Side-chain changes in a nanobody designed against a Thiolapillus ankyrin repeat protein

The target is an ankyrin repeat domain-containing protein from Thiolapillus sp., or possibly one domain of it.

Target sequence: MNDLKKLFEQAVEGNLPPDFDQWGLKDDWGSSVAHVAAKHGHLPPEFDQWGIMNDEGWTVAHSAAFHGHLPPDFDRWDLKDIAEWSVRDIYDLWKKNADKMKGE

Starting nanobody: QVQLVESGGGLVQVGGSLRLSCVVSGSIFSDYDAGWYRQAPGKRREMVADITDQGVELYAGSVKGRFTISRDNAKKTSYLQMNNVKPEDTGVYYCRLWDFAIYWGQGTQVTVSS

In silico complex, binder last:
């Protein structure tokens, strides 16, 4: 029961086991281990399951984009969330905010 | 324990303004995304606005340009400024925090009258 909570804590901290592969495991609110890891920038370099959707209709890629953690070679820009926002749309929001912070 | 308490709801005239606040008790806030969602009678709960811990803002198309989300990490508070309100903005507004867990407030009623 609390093993899932431990995995999510590890996703937050970047301490998931090296060969972890249960990226689609969800908490009670429908957020996956992958979404949490993406939010915190802790997805491994070869992660490729960008299309996993949480219960709010976002892909893992949307979560990474919103928090500024897309890898430099990311190429799934056309993935859409339930509201038809692309990953590129979300990245542009993040980038606009990041550029504003640099100009201040 | 973590509790989210919304305030600021009530009756507002079409075209008017209202400011919702969500105060978070407990030890969390700064690393969490904060959001506002709403639910009209007979409809599903929908996103209104989200803001990351770094200040990236996302809005539903129906409120963009009229509503503004903000946060004050020192006060553990998120805000939704509702301007130029319309009848379709009527509903129960819920604040949300998200990281590895999701926390919801109890909801505050907003009623837009002509």

Numbering runs sequentially along each chain and follows no antibody scheme. The site spans helices and loops of the target, combining polar residues (S31, K39, H40, E56, H67, N97) with hydrophobic surface at F8, V12 and W29 and around F66. The nanobody meets it with all three CDRs. All structures and outcomes described here are computational predictions, and none has been measured. Each mutant is made from, and compared with, the best design so far, called the incumbent.

In the Y32D mutant, predicted recognition of the target is poorer. Y32 in CDR1 only grazes target K39, and the mutant cannot be placed reliably on the target. So marginal a contact does not explain the loss.

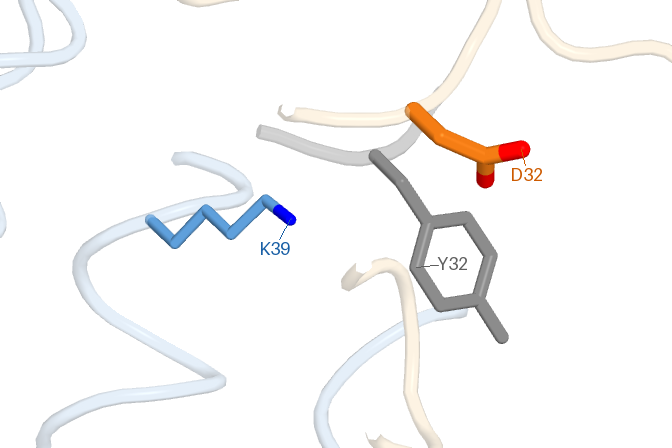
Y32D beside target K39, with the old side chain in gray, the new one in orange and the target in blue. Here and below, any dashes link polar atoms that lie close in one sampled model; the text counts only contacts that most of the models share.

Relative to the incumbent, R96Y makes the modelled interaction weaker. R96 in CDR3 forms a salt bridge with target E56, which a neutral tyrosine cannot reproduce. The missing charge is a likely cause, although the mutant has no dependable pose to confirm it.

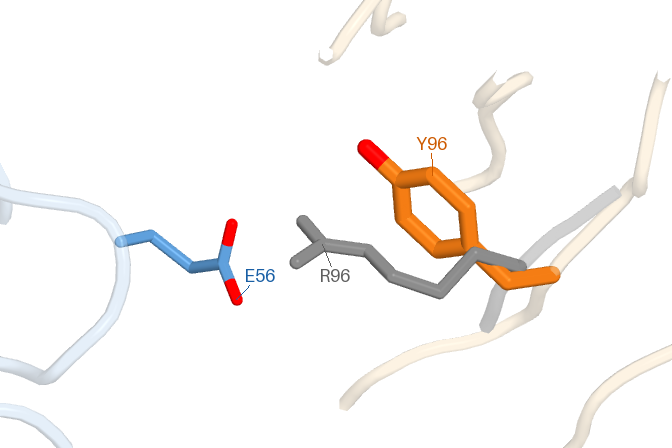
R96Y beside target E56.

Together, Q54L and G55D make for a far worse predicted binder. In CDR2, Q54 has a backbone hydrogen bond with target N97, which G55 just brushes. The mutant's placement is uncertain. Replacing a flexible glycine may distort the turn, but the effects of the two changes cannot be separated.

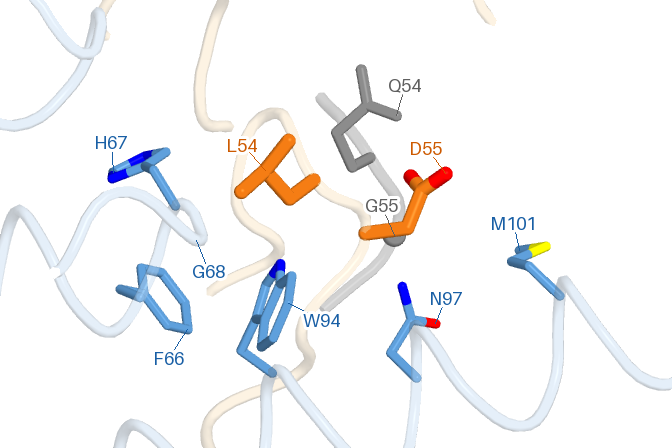
Q54L and G55D overlaid on the incumbent's pose, with target F66, H67, W94, N97 and M101.

In the D33L mutant, computed recognition is far poorer. D33 in CDR1 forms a salt bridge with target K39, and both hydrogen-bonds to and rests against target H67. Leucine is similarly branched but can make neither polar interaction, which may be why no convincing complex emerges.

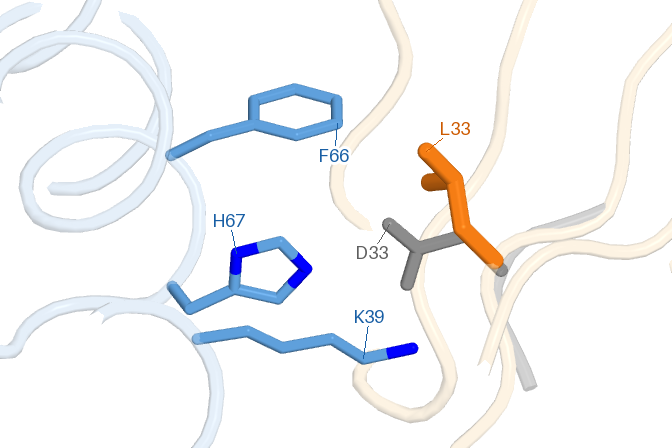
D33L overlaid on the incumbent's pose, with target K39, F66 and H67.

Relative to the incumbent, W98K with I102T makes the predicted interaction far stronger. In CDR3, K98 keeps the tryptophan's hydrogen bond to target S31 and its backbone hydrogen bond with target K39, but lies against target E56 instead of packing against those two residues. T102 stays against target W29, as the isoleucine does, and adds a backbone hydrogen bond with it. Binder D50 loses contact with target F66. A positive side chain plausibly suits the acidic neighbourhood of target E56, though neither change is tested alone. Both are carried forward in the new incumbent.

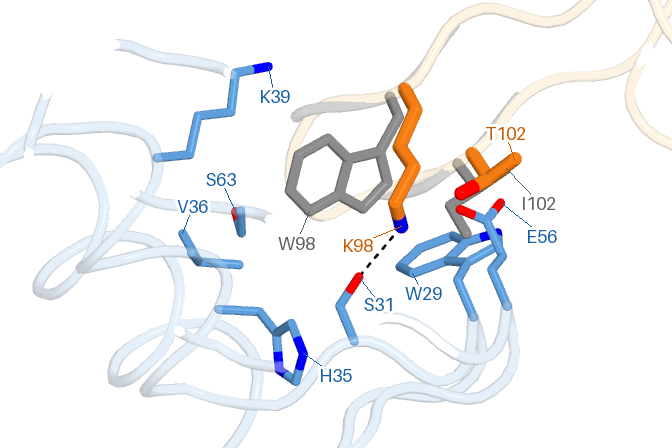
W98K and I102T among target residues including W29, S31, K39 and E56.

Against the target, D33S makes for a far worse binder in the prediction, with no reliable pose. Serine is polar, but it is uncharged and shorter than aspartate. A hydroxyl is apparently no substitute for the carboxylate that engages target K39 and H67.

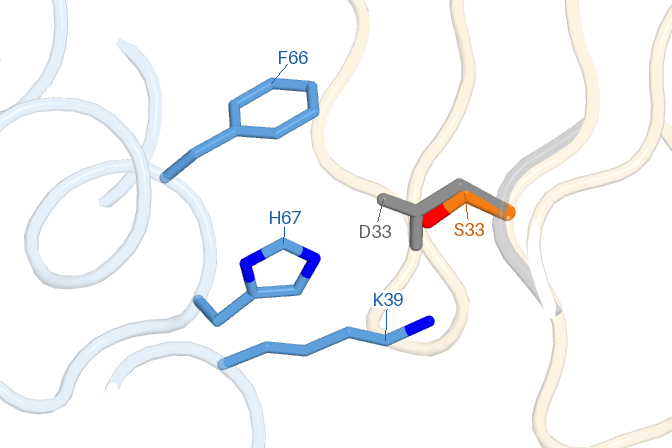
D33S overlaid on the incumbent's pose, with target K39, F66 and H67.

In the T52K mutant, recognition is expected to be far poorer. T52 in CDR2 sits against the rings of target F66 and H67, whereas the lysine's contacts cannot be assigned. A long, charged side chain probably fits badly in the space that the compact threonine occupies.

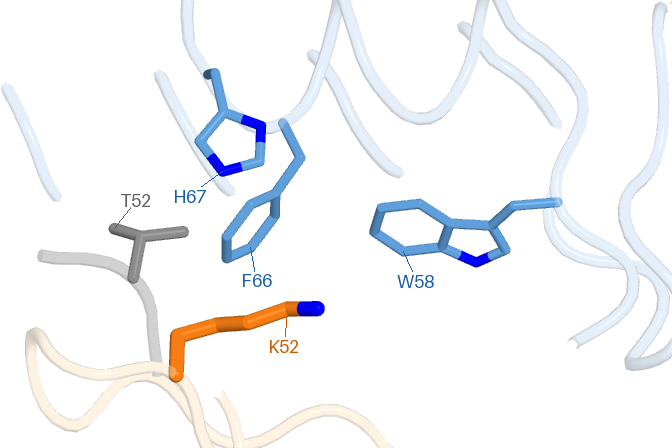
T52K with target W58, F66 and H67.

Relative to the incumbent, T102R makes the computed interaction far weaker. T102 has both packing and a backbone hydrogen bond with target W29, and the mutant settles into no clear binding mode. Arginine can stack on tryptophan in other settings, but here its bulk or charge may disturb the close approach of CDR3.

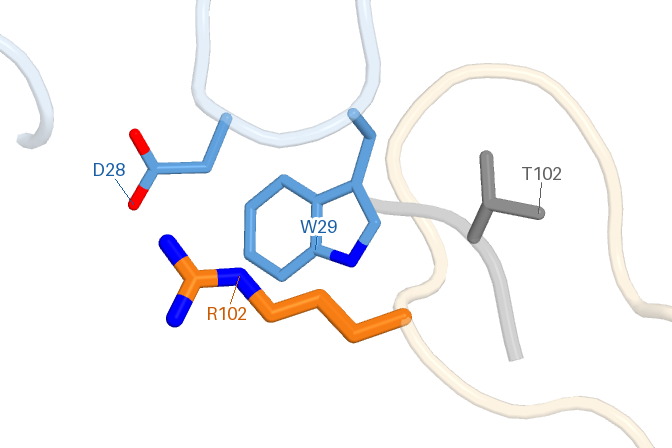
T102R overlaid on the incumbent's pose, with target D28 and W29.

D99N makes for a worse predicted binder. D99 in CDR3 forms a salt bridge with target K39 and lies against target H40, to which it also hydrogen-bonds. Asparagine keeps only the hydrogen bond. Because the two side chains are nearly the same size, the result points to the value of the negative charge.

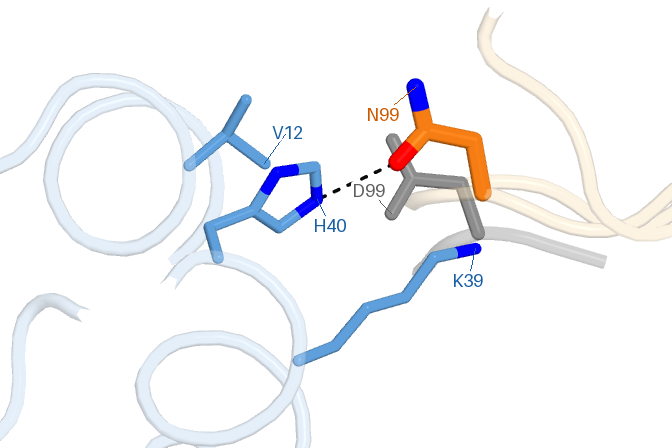
D99N with target V12, K39 and H40.

In the F100L mutant, modelled recognition is better. F100 in CDR3 contacts target F8, V12, W29 and V36, while leucine keeps the first two, leaves the others and reaches target E9. Elsewhere, binder K98 gains a salt bridge with target E56, binder D99 packs against target K39, and binder D50 returns to target F66. The smaller hydrophobic side chain may let its neighbours seat more closely. This mutant becomes the incumbent.

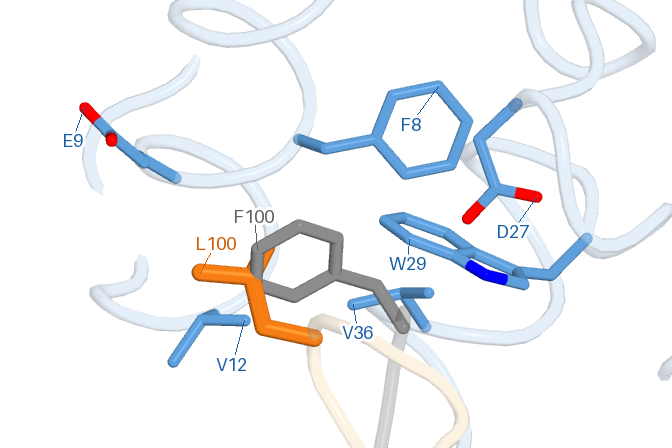
F100L with target F8, E9, V12, D27, W29 and V36.

Relative to the incumbent, D53P makes the predicted interaction stronger. Neither residue at this CDR2 position touches the target consistently, so contacts do not account for the gain. Proline restricts the backbone and might steady the loop in a suitable shape. The change is carried forward.

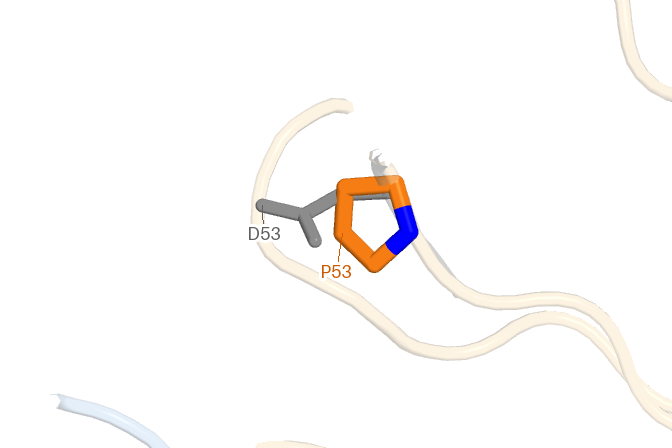
D53P, with no target residue near enough to be drawn.

Against the target, V56P is expected to make a far worse binder. V56 in CDR2 nestles among target F66, L93, W94 and N97, and proline keeps all of these except L93. Binder L58 also parts from target L93, and binder D50 from target F66. These wider losses suggest that proline here shifts the backbone and loosens the hydrophobic packing.

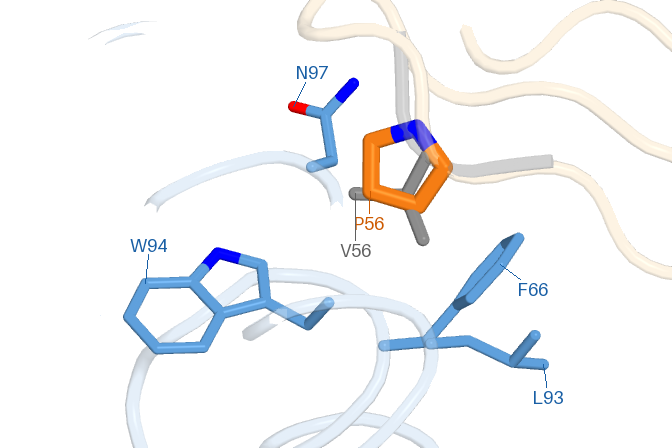
V56P with target F66, L93, W94 and N97.

In the R96N mutant, predicted recognition is poorer. The arginine's salt bridge with target E56 is gone, and asparagine makes no lasting contact. Binder Y37 picks up a hydrogen bond to that glutamate, evidently without making up the difference. As with R96Y, the loss of positive charge is a reasonable explanation.

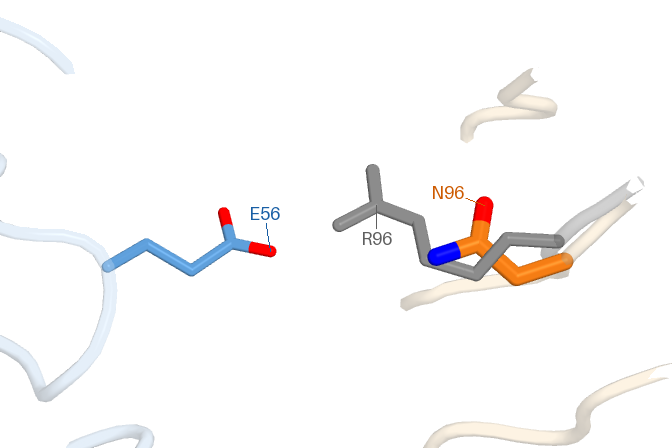
R96N beside target E56.

Relative to the incumbent, D33E makes the modelled interaction far weaker, and the pose is unresolved. Glutamate keeps the charge but is longer by one methylene group. The aspartate's interactions with target K39 and H67 therefore seem to depend on exactly where the carboxylate sits.

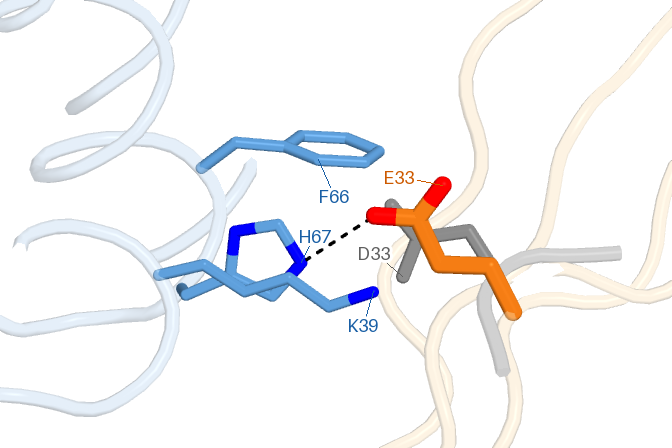
D33E with target K39, F66 and H67.

E57M makes for an essentially unchanged binder in the prediction. Glutamate and methionine alike only skim target L93, so this CDR2 side chain probably contributes little. The incumbent keeps E57.

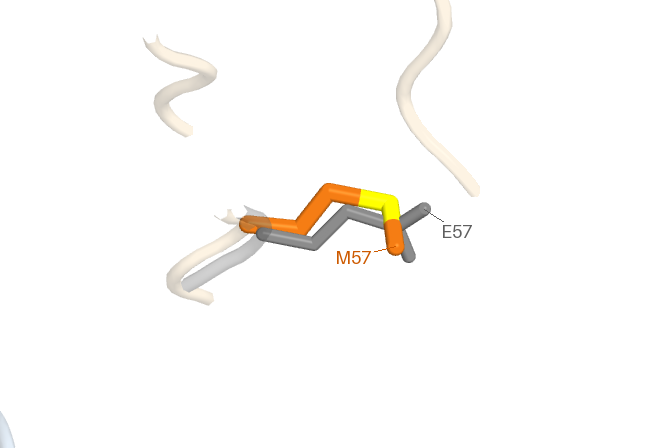
E57M, with no target residue near enough to be drawn.

In the mutant combining D33M and R96N, computed recognition is far poorer. The changes remove the charges that pair with target K39 and E56, respectively, and no trustworthy pose results. R96N alone costs less against the same incumbent, which suggests that D33M adds to the damage, in line with the other replacements of D33.

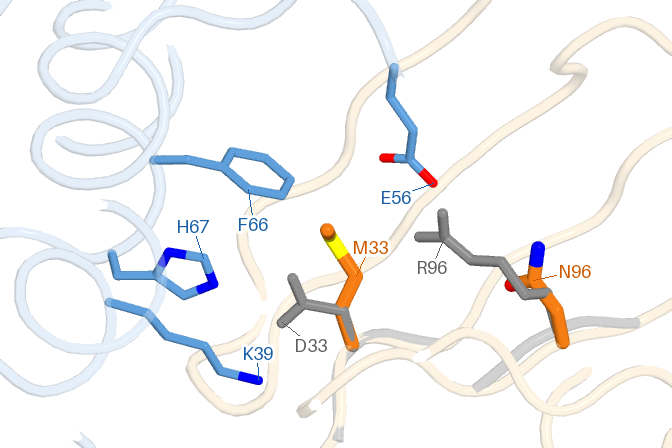
D33M and R96N overlaid on the incumbent's pose, with target K39, E56, F66 and H67.

The best design carries D53P, W98K, F100L and I102T. It is predicted to bind far better than the starting nanobody, and its interface is modelled with confidence.

Final nanobody: QVQLVESGGGLVQVGGSLRLSCVVSGSIFSDYDAGWYRQAPGKRREMVADITPQGVELYAGSVKGRFTISRDNAKKTSYLQMNNVKPEDTGVYYCRLKDLATYWGQGTQVTVSS

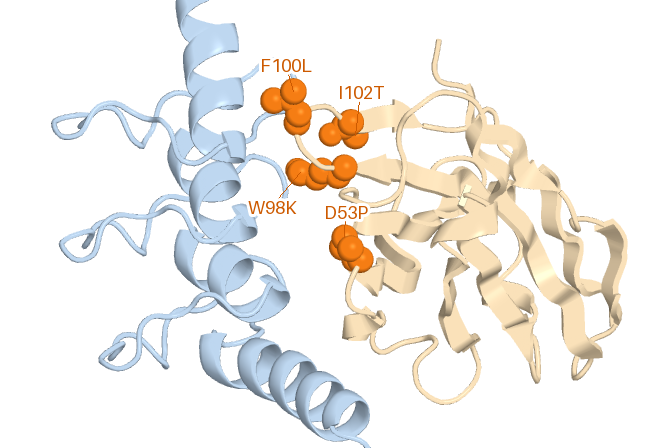
The final complex, with the target in pale blue, the nanobody in pale orange and the side chains that differ from the start as orange spheres.

The predictions favor a binder that matches the charges of target K39 and E56. Target K39 is best met by aspartates at binder positions 33 and 99, which also hydrogen-bond to target H67 and H40, respectively. Position 33 is especially strict, since even glutamate fares far worse. Target E56 is best met by the long, positive side chains of binder R96 and K98, the latter also hydrogen-bonding to target S31.

Around these charge pairs, the predictions favor side chains of modest size. In CDR2, T52, V56 and L58 cover the patch around target F66, with proline favored at the non-contacting position 53. In CDR3, leucine is preferred to phenylalanine at position 100, against target F8 and V12, while binder A101 and T102 rest on target W29. The benefit of binder K98 and T102 over the starting residues is established only as a pair. The binder changes to avoid are any tested replacement of D33, neutral residues at 96 or 99, long basic residues at 52 or 102, proline at 56, aspartate at 32, and Q54L combined with G55D.